# Side-chain swaps in a minibinder against MazF

The target is the mRNA interferase MazF from Candidatus Hakubella thermalkaliphila, a member of a family of RNA-cleaving bacterial toxins.

Target sequence: MREPRRGDVYRINFDPSIGHEQEGLRYGIVIQSNFYSALSTTLVIPTPQGARPVHFHVPVWVKGEKTYALVEQLTTVDKTRRLRPERYISTLSAEDMESVSQAVKQLLGLDPNLL

Starting binder, 79 residues: SEPKKMFNKVGGDVKSWKRAVKFMLLNEEPSKEEQKDTLEIFKKILKDINKKVKKEPKKEYLNFQKLLKEAIKVLEKKQ

A model of the two together, with the target as the first chain:
Amino acid sequence: MREPRRGDVYRINFDPSIGHEQEGLRYGIVIQSNFYSALSTTLVIPTPQGARPVHFHVPVWVKGEKTYALVEQLTTVDKTRRLRPERYISTLSAEDMESVSQAVKQLLGLDPNLL
Amino acid sequence: SEPKKMFNKVGGDVKSWKRAVKFMLLNEEPSKEEQKDTLEIFKKILKDINKKVKKEPKKEYLNFQKLLKEAIKVLEKKQ
Repeated sequence: MREPRRGDVYRINFDPSIGHEQEGLRYGIVIQSNFYSALSTTLVIPTPQGARPVHFHVPVWVKGEKTYALVEQLTTVDKTRRLRPERYISTLSAEDMESVSQAVKQLLGLDPNLL
Repeated sequence: SEPKKMFNKVGGDVKSWKRAVKFMLLNEEPSKEEQKDTLEIFKKILKDINKKVKKEPKKEYLNFQKLLKEAIKVLEKKQ
């Protein structure tokens, strides 16, 4: 049985924020440190929903297809409900995860010189 | 923007908070001293979020509260 690790990509059905009819099956990139892998929730970064126009963010490759990590949409998901082994897709390259990590640092104001 | 505001605006000294959060979001393993420092920071922030949840139980506050409680348990177990 596969446990989620940082850089893993899962296909996640993110809750609509409402009463909405919209449900997004999107990829979610695990960003949570492996040091905290035992938590029941996991921090993930989603990719774009469907074919809709989105602002481009961090380009990443998932199963040989280019998509984007929407770093500003960082959120938590329930690990056992949403990151099940059968939902696992792939693991991002080290290069792509470094690009995502840099964007997370910038989003959160984590100055590289202060880290 | 909502996750960023949650991480950046919840209690404590801003520099200490940023150091603690980096070990949750970046692939760096904290030293024993950094774990102890982070544990104390998370406990202070949990007190703040407990007050916010009691006053207004927003889903985002509840999610963050759960995250903090579990992270504290991880750090305490490693002590």

The site on MazF combines an exposed loop, carrying S33, F35, Y36, L39 and S40, with a hydrophobic surface that includes I31, L43, V104 and L108. Target R6 adds a positive charge nearby. The starting binder meets this site mainly through helices 2 and 4.

All structures and effects on binding described here are computed predictions, not measurements. Each variant is compared with its parent, the best design up to that point.

## Q35N

Judged against the parent, Q35N confers diminished predicted binding. Binder Q35, in helix 3, rests against target F35, and with asparagine there the binder has no reliable placement. The swap keeps the amide but removes one methylene, which may leave it short of the aromatic ring.

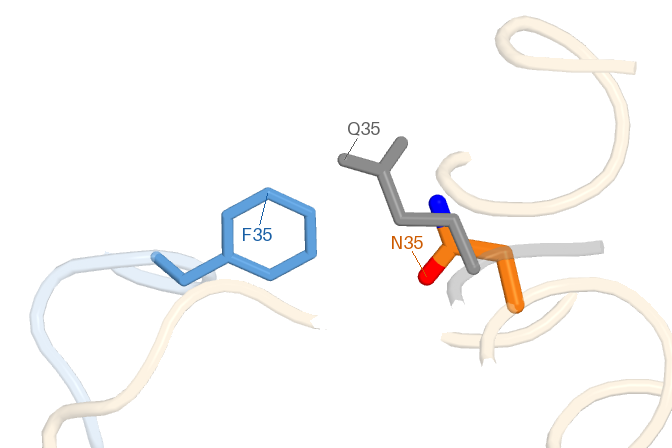
Q35N near target F35, with the old side chain in gray, the new one in orange and the target in blue. In every panel, a dashed line is a polar contact in that particular model; the text follows the consensus of the predictions, so the two can differ.

## M24H+L26N

M24H+L26N is predicted to be unfavorable for binding. In helix 2 of the parent, M24 lies against target Y36 and L43 and shares a backbone hydrogen bond with S33, while L26 meets target S101 and K105. The variant's position on MazF is uncertain. Making two hydrophobic contacts more polar is a plausible cost, though the effects cannot be separated.

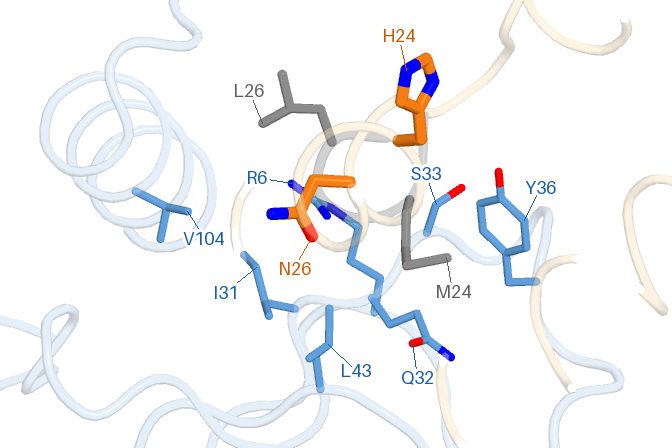
M24H+L26N among target R6, I31, Q32, S33, Y36, L43 and V104.

## N63E

Variant N63E is modelled as affinity-preserving. Binder N63, in helix 4, only grazes target T76, and glutamate finds no lasting partner. Elsewhere, binder E28 gains a salt bridge to target R6 and binder F7 reaches target L74, while binder M24 leaves target L43. These changes bring no net advantage, and the parent stays.

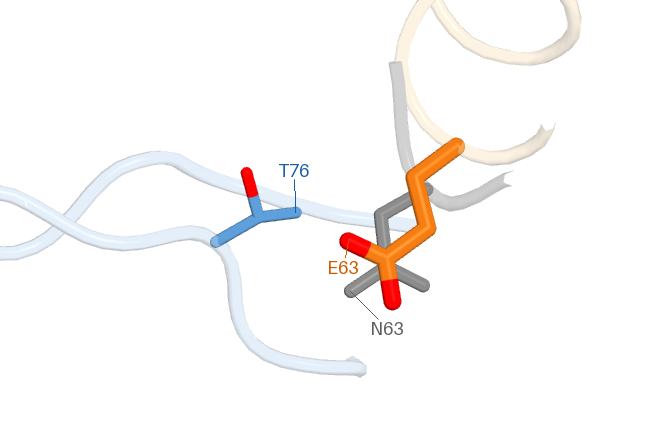
N63E shown with target T76.

## F23I

Computed binding is essentially unaltered for F23I. Binder F23 hydrogen-bonds through its backbone to target S33, whereas isoleucine just brushes target Y36 in a shifted pose. New contacts, including binder K22 with target L108 and binder E28 with target R6, may offset packing lost at target L43 and L39. The swap is not kept.

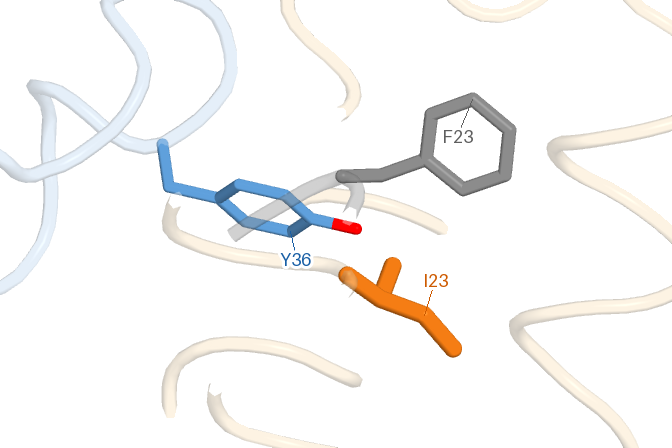
F23I shown with target Y36.

## P30M+N63T

Relative to the parent, P30M+N63T is expected to diminish binding. Binder P30 sits in a loop against target F35, and binder N63 skims target T76. The variant yields no dependable complex. Proline restricts the backbone, so its loss could loosen the loop, but this pair alone cannot show which swap is responsible.

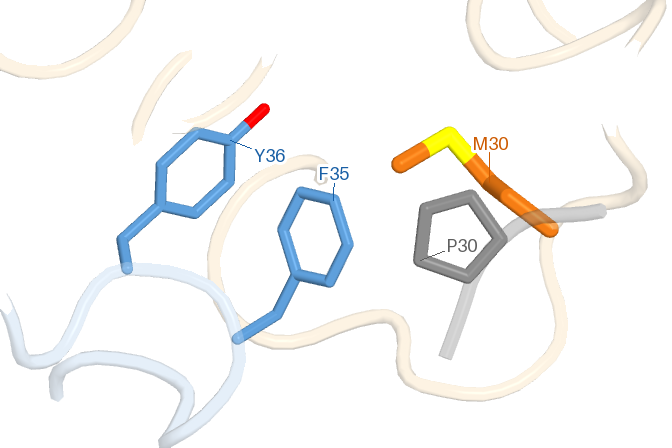
P30M overlaid on the parent's pose, with target F35 and Y36.

## F42Y

The predicted effect of F42Y on binding is unfavorable. Binder F42, in helix 3, contacts target Y36, and the tyrosine variant cannot be placed with confidence. The only addition is a hydroxyl, which may crowd this contact or be buried without a hydrogen-bond partner.

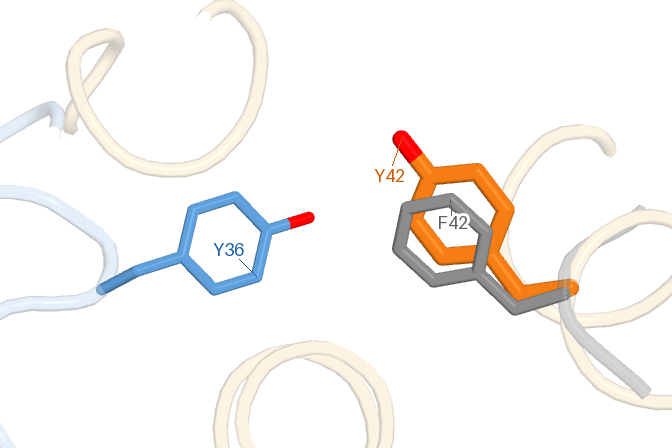
F42Y overlaid on the parent's pose, with target Y36.

## E70I

Variant E70I is predicted to be affinity-lowering. Binder E70, in helix 4, lies along target L39 and S40 and hydrogen-bonds to both the backbone and side chain of S40. An isoleucine side chain can form neither bond, a likely reason why no clear binding mode remains.

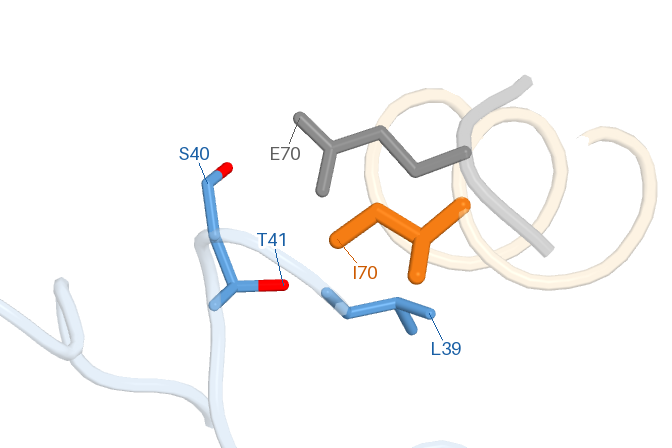
E70I overlaid on the parent's pose, with target L39, S40 and T41.

## N63T

Tighter binding is computed for N63T, which becomes the parent. Like asparagine, threonine makes only glancing contact with target T76. The pose shifts and binder L67 loses its contact with target L39, so the contacts do not explain the gain. Because N63T helps alone, the earlier loss with P30M+N63T points to P30M.

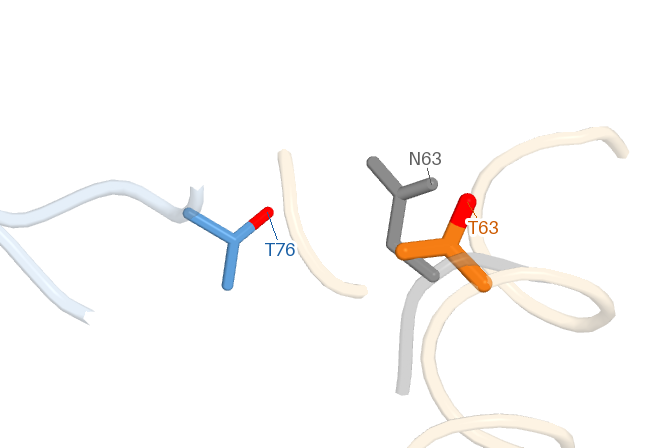
N63T shown with target T76.

## Q35F+T63H

Against the new parent, Q35F+T63H confers greatly diminished predicted binding. Binder Q35 contacts target F35 and binder T63 lies at the edge of target T76, but with rings at both positions no convincing complex forms. Either ring may be too bulky for its setting. An aromatic residue on the target does not necessarily call for another opposite it.

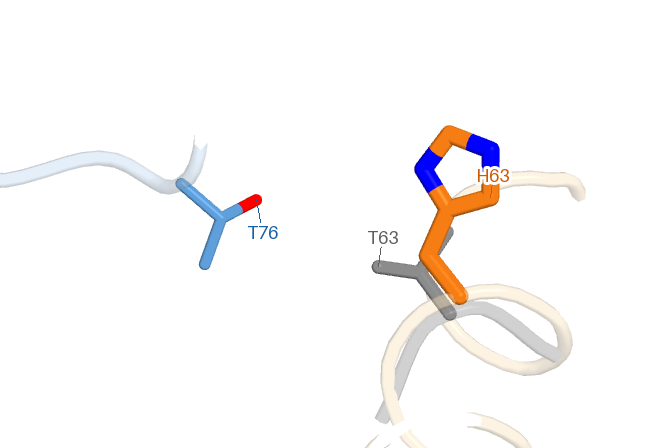
T63H overlaid on the parent's pose, with target T76.

## M6Y+L26D

M6Y+L26D is modelled as strongly unfavorable for binding. Binder M6, in helix 1, has no persistent target contact, while binder L26 leans on target K105. Aspartate might seem a match for that lysine, yet the variant has no well-defined pose. Both polar replacements of L26 accompany losses, suggesting a need for hydrophobic character, although neither is tested alone.

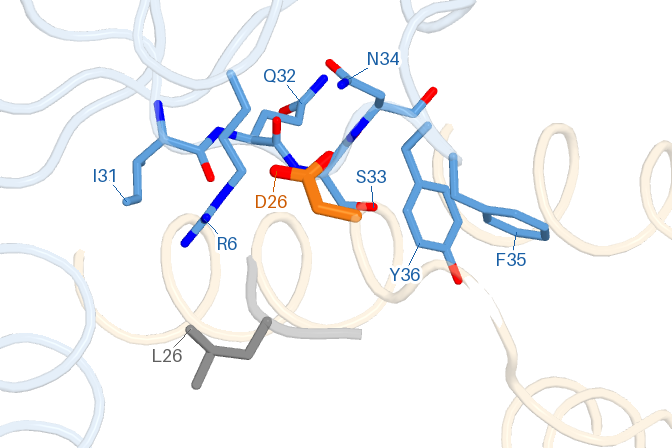
L26D overlaid on the parent's pose, with target R6 and I31 through Y36.

## R19K+M24F

Variant R19K+M24F is predicted to be strongly affinity-enhancing and becomes the parent. In helix 2, R19 has no stable partner, whereas K19 lies against target L108, presumably through its aliphatic stem. Binder F24 only brushes target Y36, giving up the packing of M24 and its backbone bond to target S33.

The binder also shifts. Its K9, K22 and F23 gain contacts with target L115, L43 and L108, respectively. Binder L25 leaves target R6 and I31 and now supplies the backbone bond to S33, while binder L26 leaves target K105 and sits on I31 and V104. The gain probably reflects this wider rearrangement over the target's leucines, and neither swap can take sole credit.

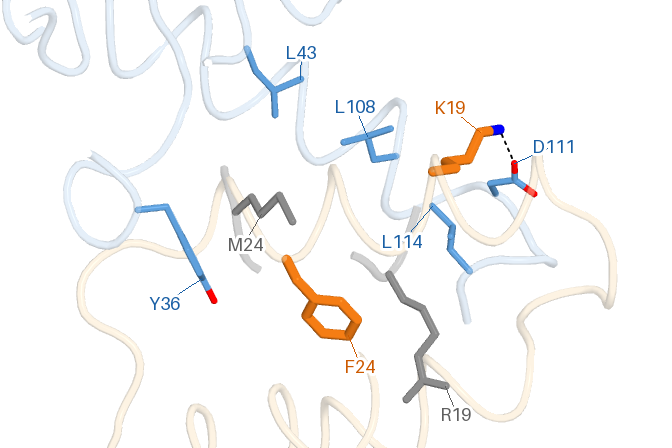
R19K+M24F with target Y36, L43, L108, D111 and L114.

## K22Y

For K22Y, computed binding is about the same. Tyrosine keeps the contact of binder K22 with target L43 and adds target T76, but binder K9 loses target L115. Either a lysine stem or a ring appears able to cover L43. The parent retains K22.

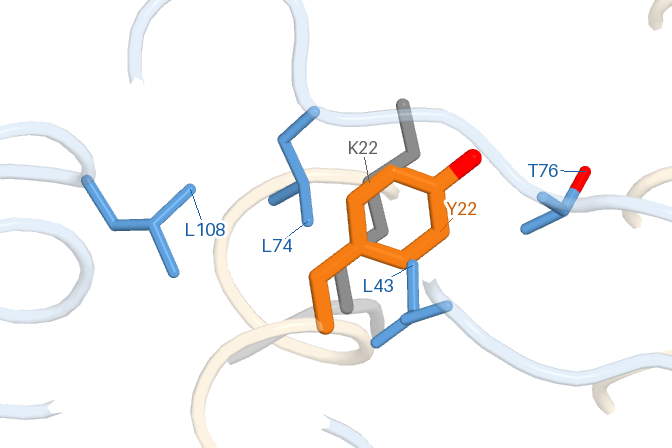
K22Y with target L43, L74, T76 and L108.

## E28Q+L67G

Compared with the parent, E28Q+L67G sharply diminishes predicted binding. Binder loop residue E28 touches target S33 and forms a salt bridge with target R6, while binder L67 covers target L39. The variant lacks a trustworthy pose. Glutamine removes the charge, and glycine removes a packing side chain and may destabilize helix 4, so either could account for the loss.

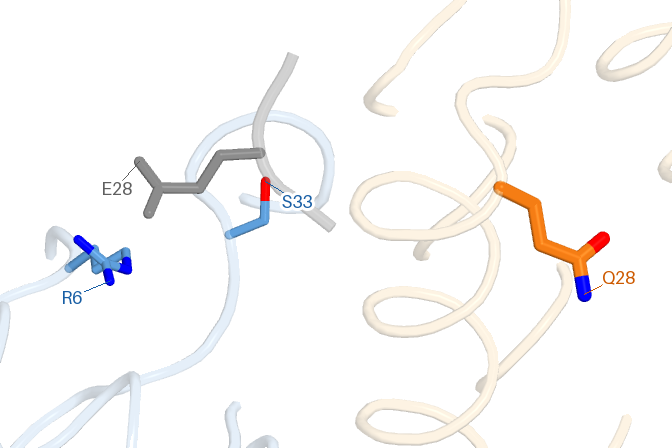
E28Q overlaid on the parent's pose, with target R6 and S33.

## F7V

The predicted effect of F7V is highly unfavorable. Neither side chain at this helix 1 position contacts MazF consistently. The pose nevertheless moves, separating binder K9 from target L115 and binder K19 from target L108, while binder E70 gains packing against target L39. The larger phenylalanine may brace the binder's helices and so position other residues.

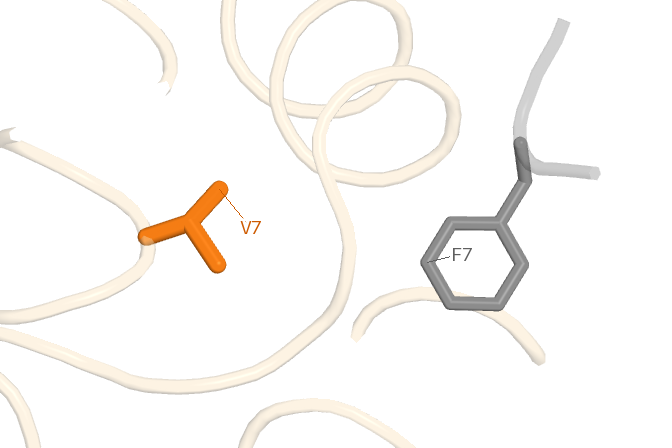
F7V with the parent overlaid on the variant's pose and no target residue near enough to draw.

## K9V

Variant K9V is modelled as strongly affinity-lowering. Binder K9 reaches target L115, whereas the shorter valine holds no contact. In the shifted pose, binder F24 engages target S33, Y36 and L39, but binder K19 and F23 leave target L108 and binder K22 leaves target L43. This resembles the earlier arrangement, suggesting that K9 helps sustain the newer one.

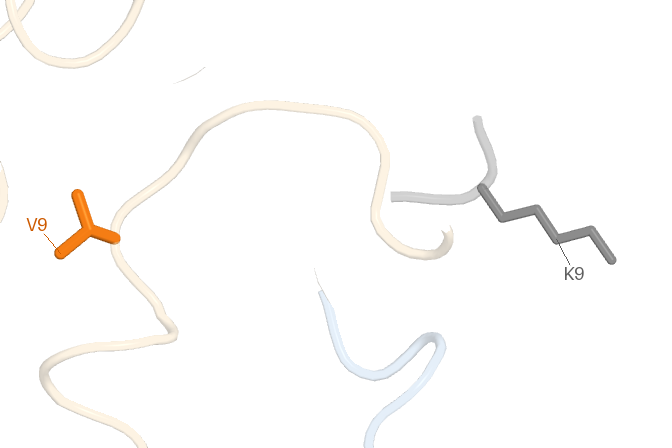
K9V with the parent overlaid on the variant's pose and no target residue within drawing range.

## L26F+E28Y

Much weaker binding is computed for L26F+E28Y. Binder F26 keeps the leucine's contacts with target I31 and V104 and adds R6, S101 and K105, including a backbone hydrogen bond to R6. Binder Y28 still touches target R6 and S33 and gains a backbone bond to S33. However, the salt bridge disappears and binder L25 loses target L43. These losses may outweigh the added contacts, though neither swap is isolated.

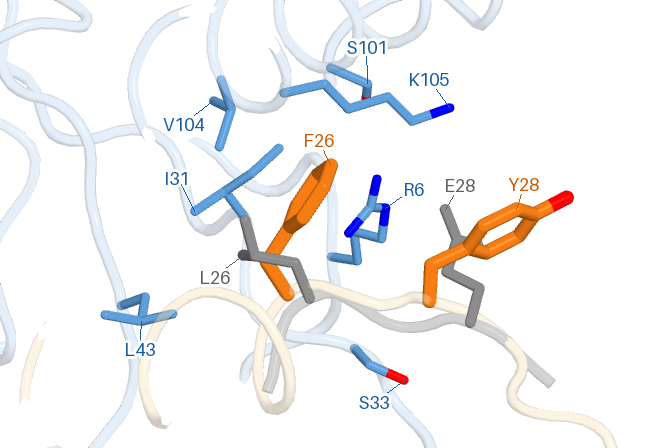
L26F+E28Y with target R6, I31, S33, L43, S101, V104 and K105.

## R19K+M24F+N63T

The best design carries R19K+M24F+N63T. It is predicted to bind far better than the starting binder, and its interface is modelled with confidence.

Final sequence: SEPKKMFNKVGGDVKSWKKAVKFFLLNEEPSKEEQKDTLEIFKKILKDINKKVKKEPKKEYLTFQKLLKEAIKVLEKKQ

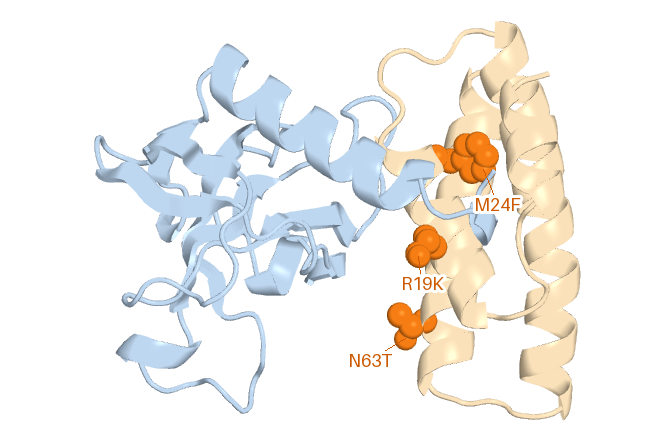
The final complex, with MazF in pale blue, the binder in pale orange and the R19K+M24F+N63T side chains as orange spheres.

The predictions favor a binder that covers the target's leucines with long or hydrophobic side chains: K9 on target L115, K19 and F23 on target L108, and lysine or tyrosine at position 22 on target L43. Binder L25 and L26 provide the central aliphatic packing, with the L25 backbone bonded to target S33. Binder P30, Q35, L67, V74, L75 and K78 surround the target's F35, Y36 and L39. Two glutamates supply polar anchors, E28 for target R6 and E70 for target S40. Binder F7 and T63 are favored despite little direct contact, as is F24 together with K19.

The predictions disfavor valine at binder positions 7 and 9, a shorter amide at 35, an added hydroxyl at 42 and isoleucine at 70. Less directly, the paired swaps argue against polar residues at 26, losing P30 or L67, and neutralizing E28. Extra bulk is not favored merely because it touches more of MazF.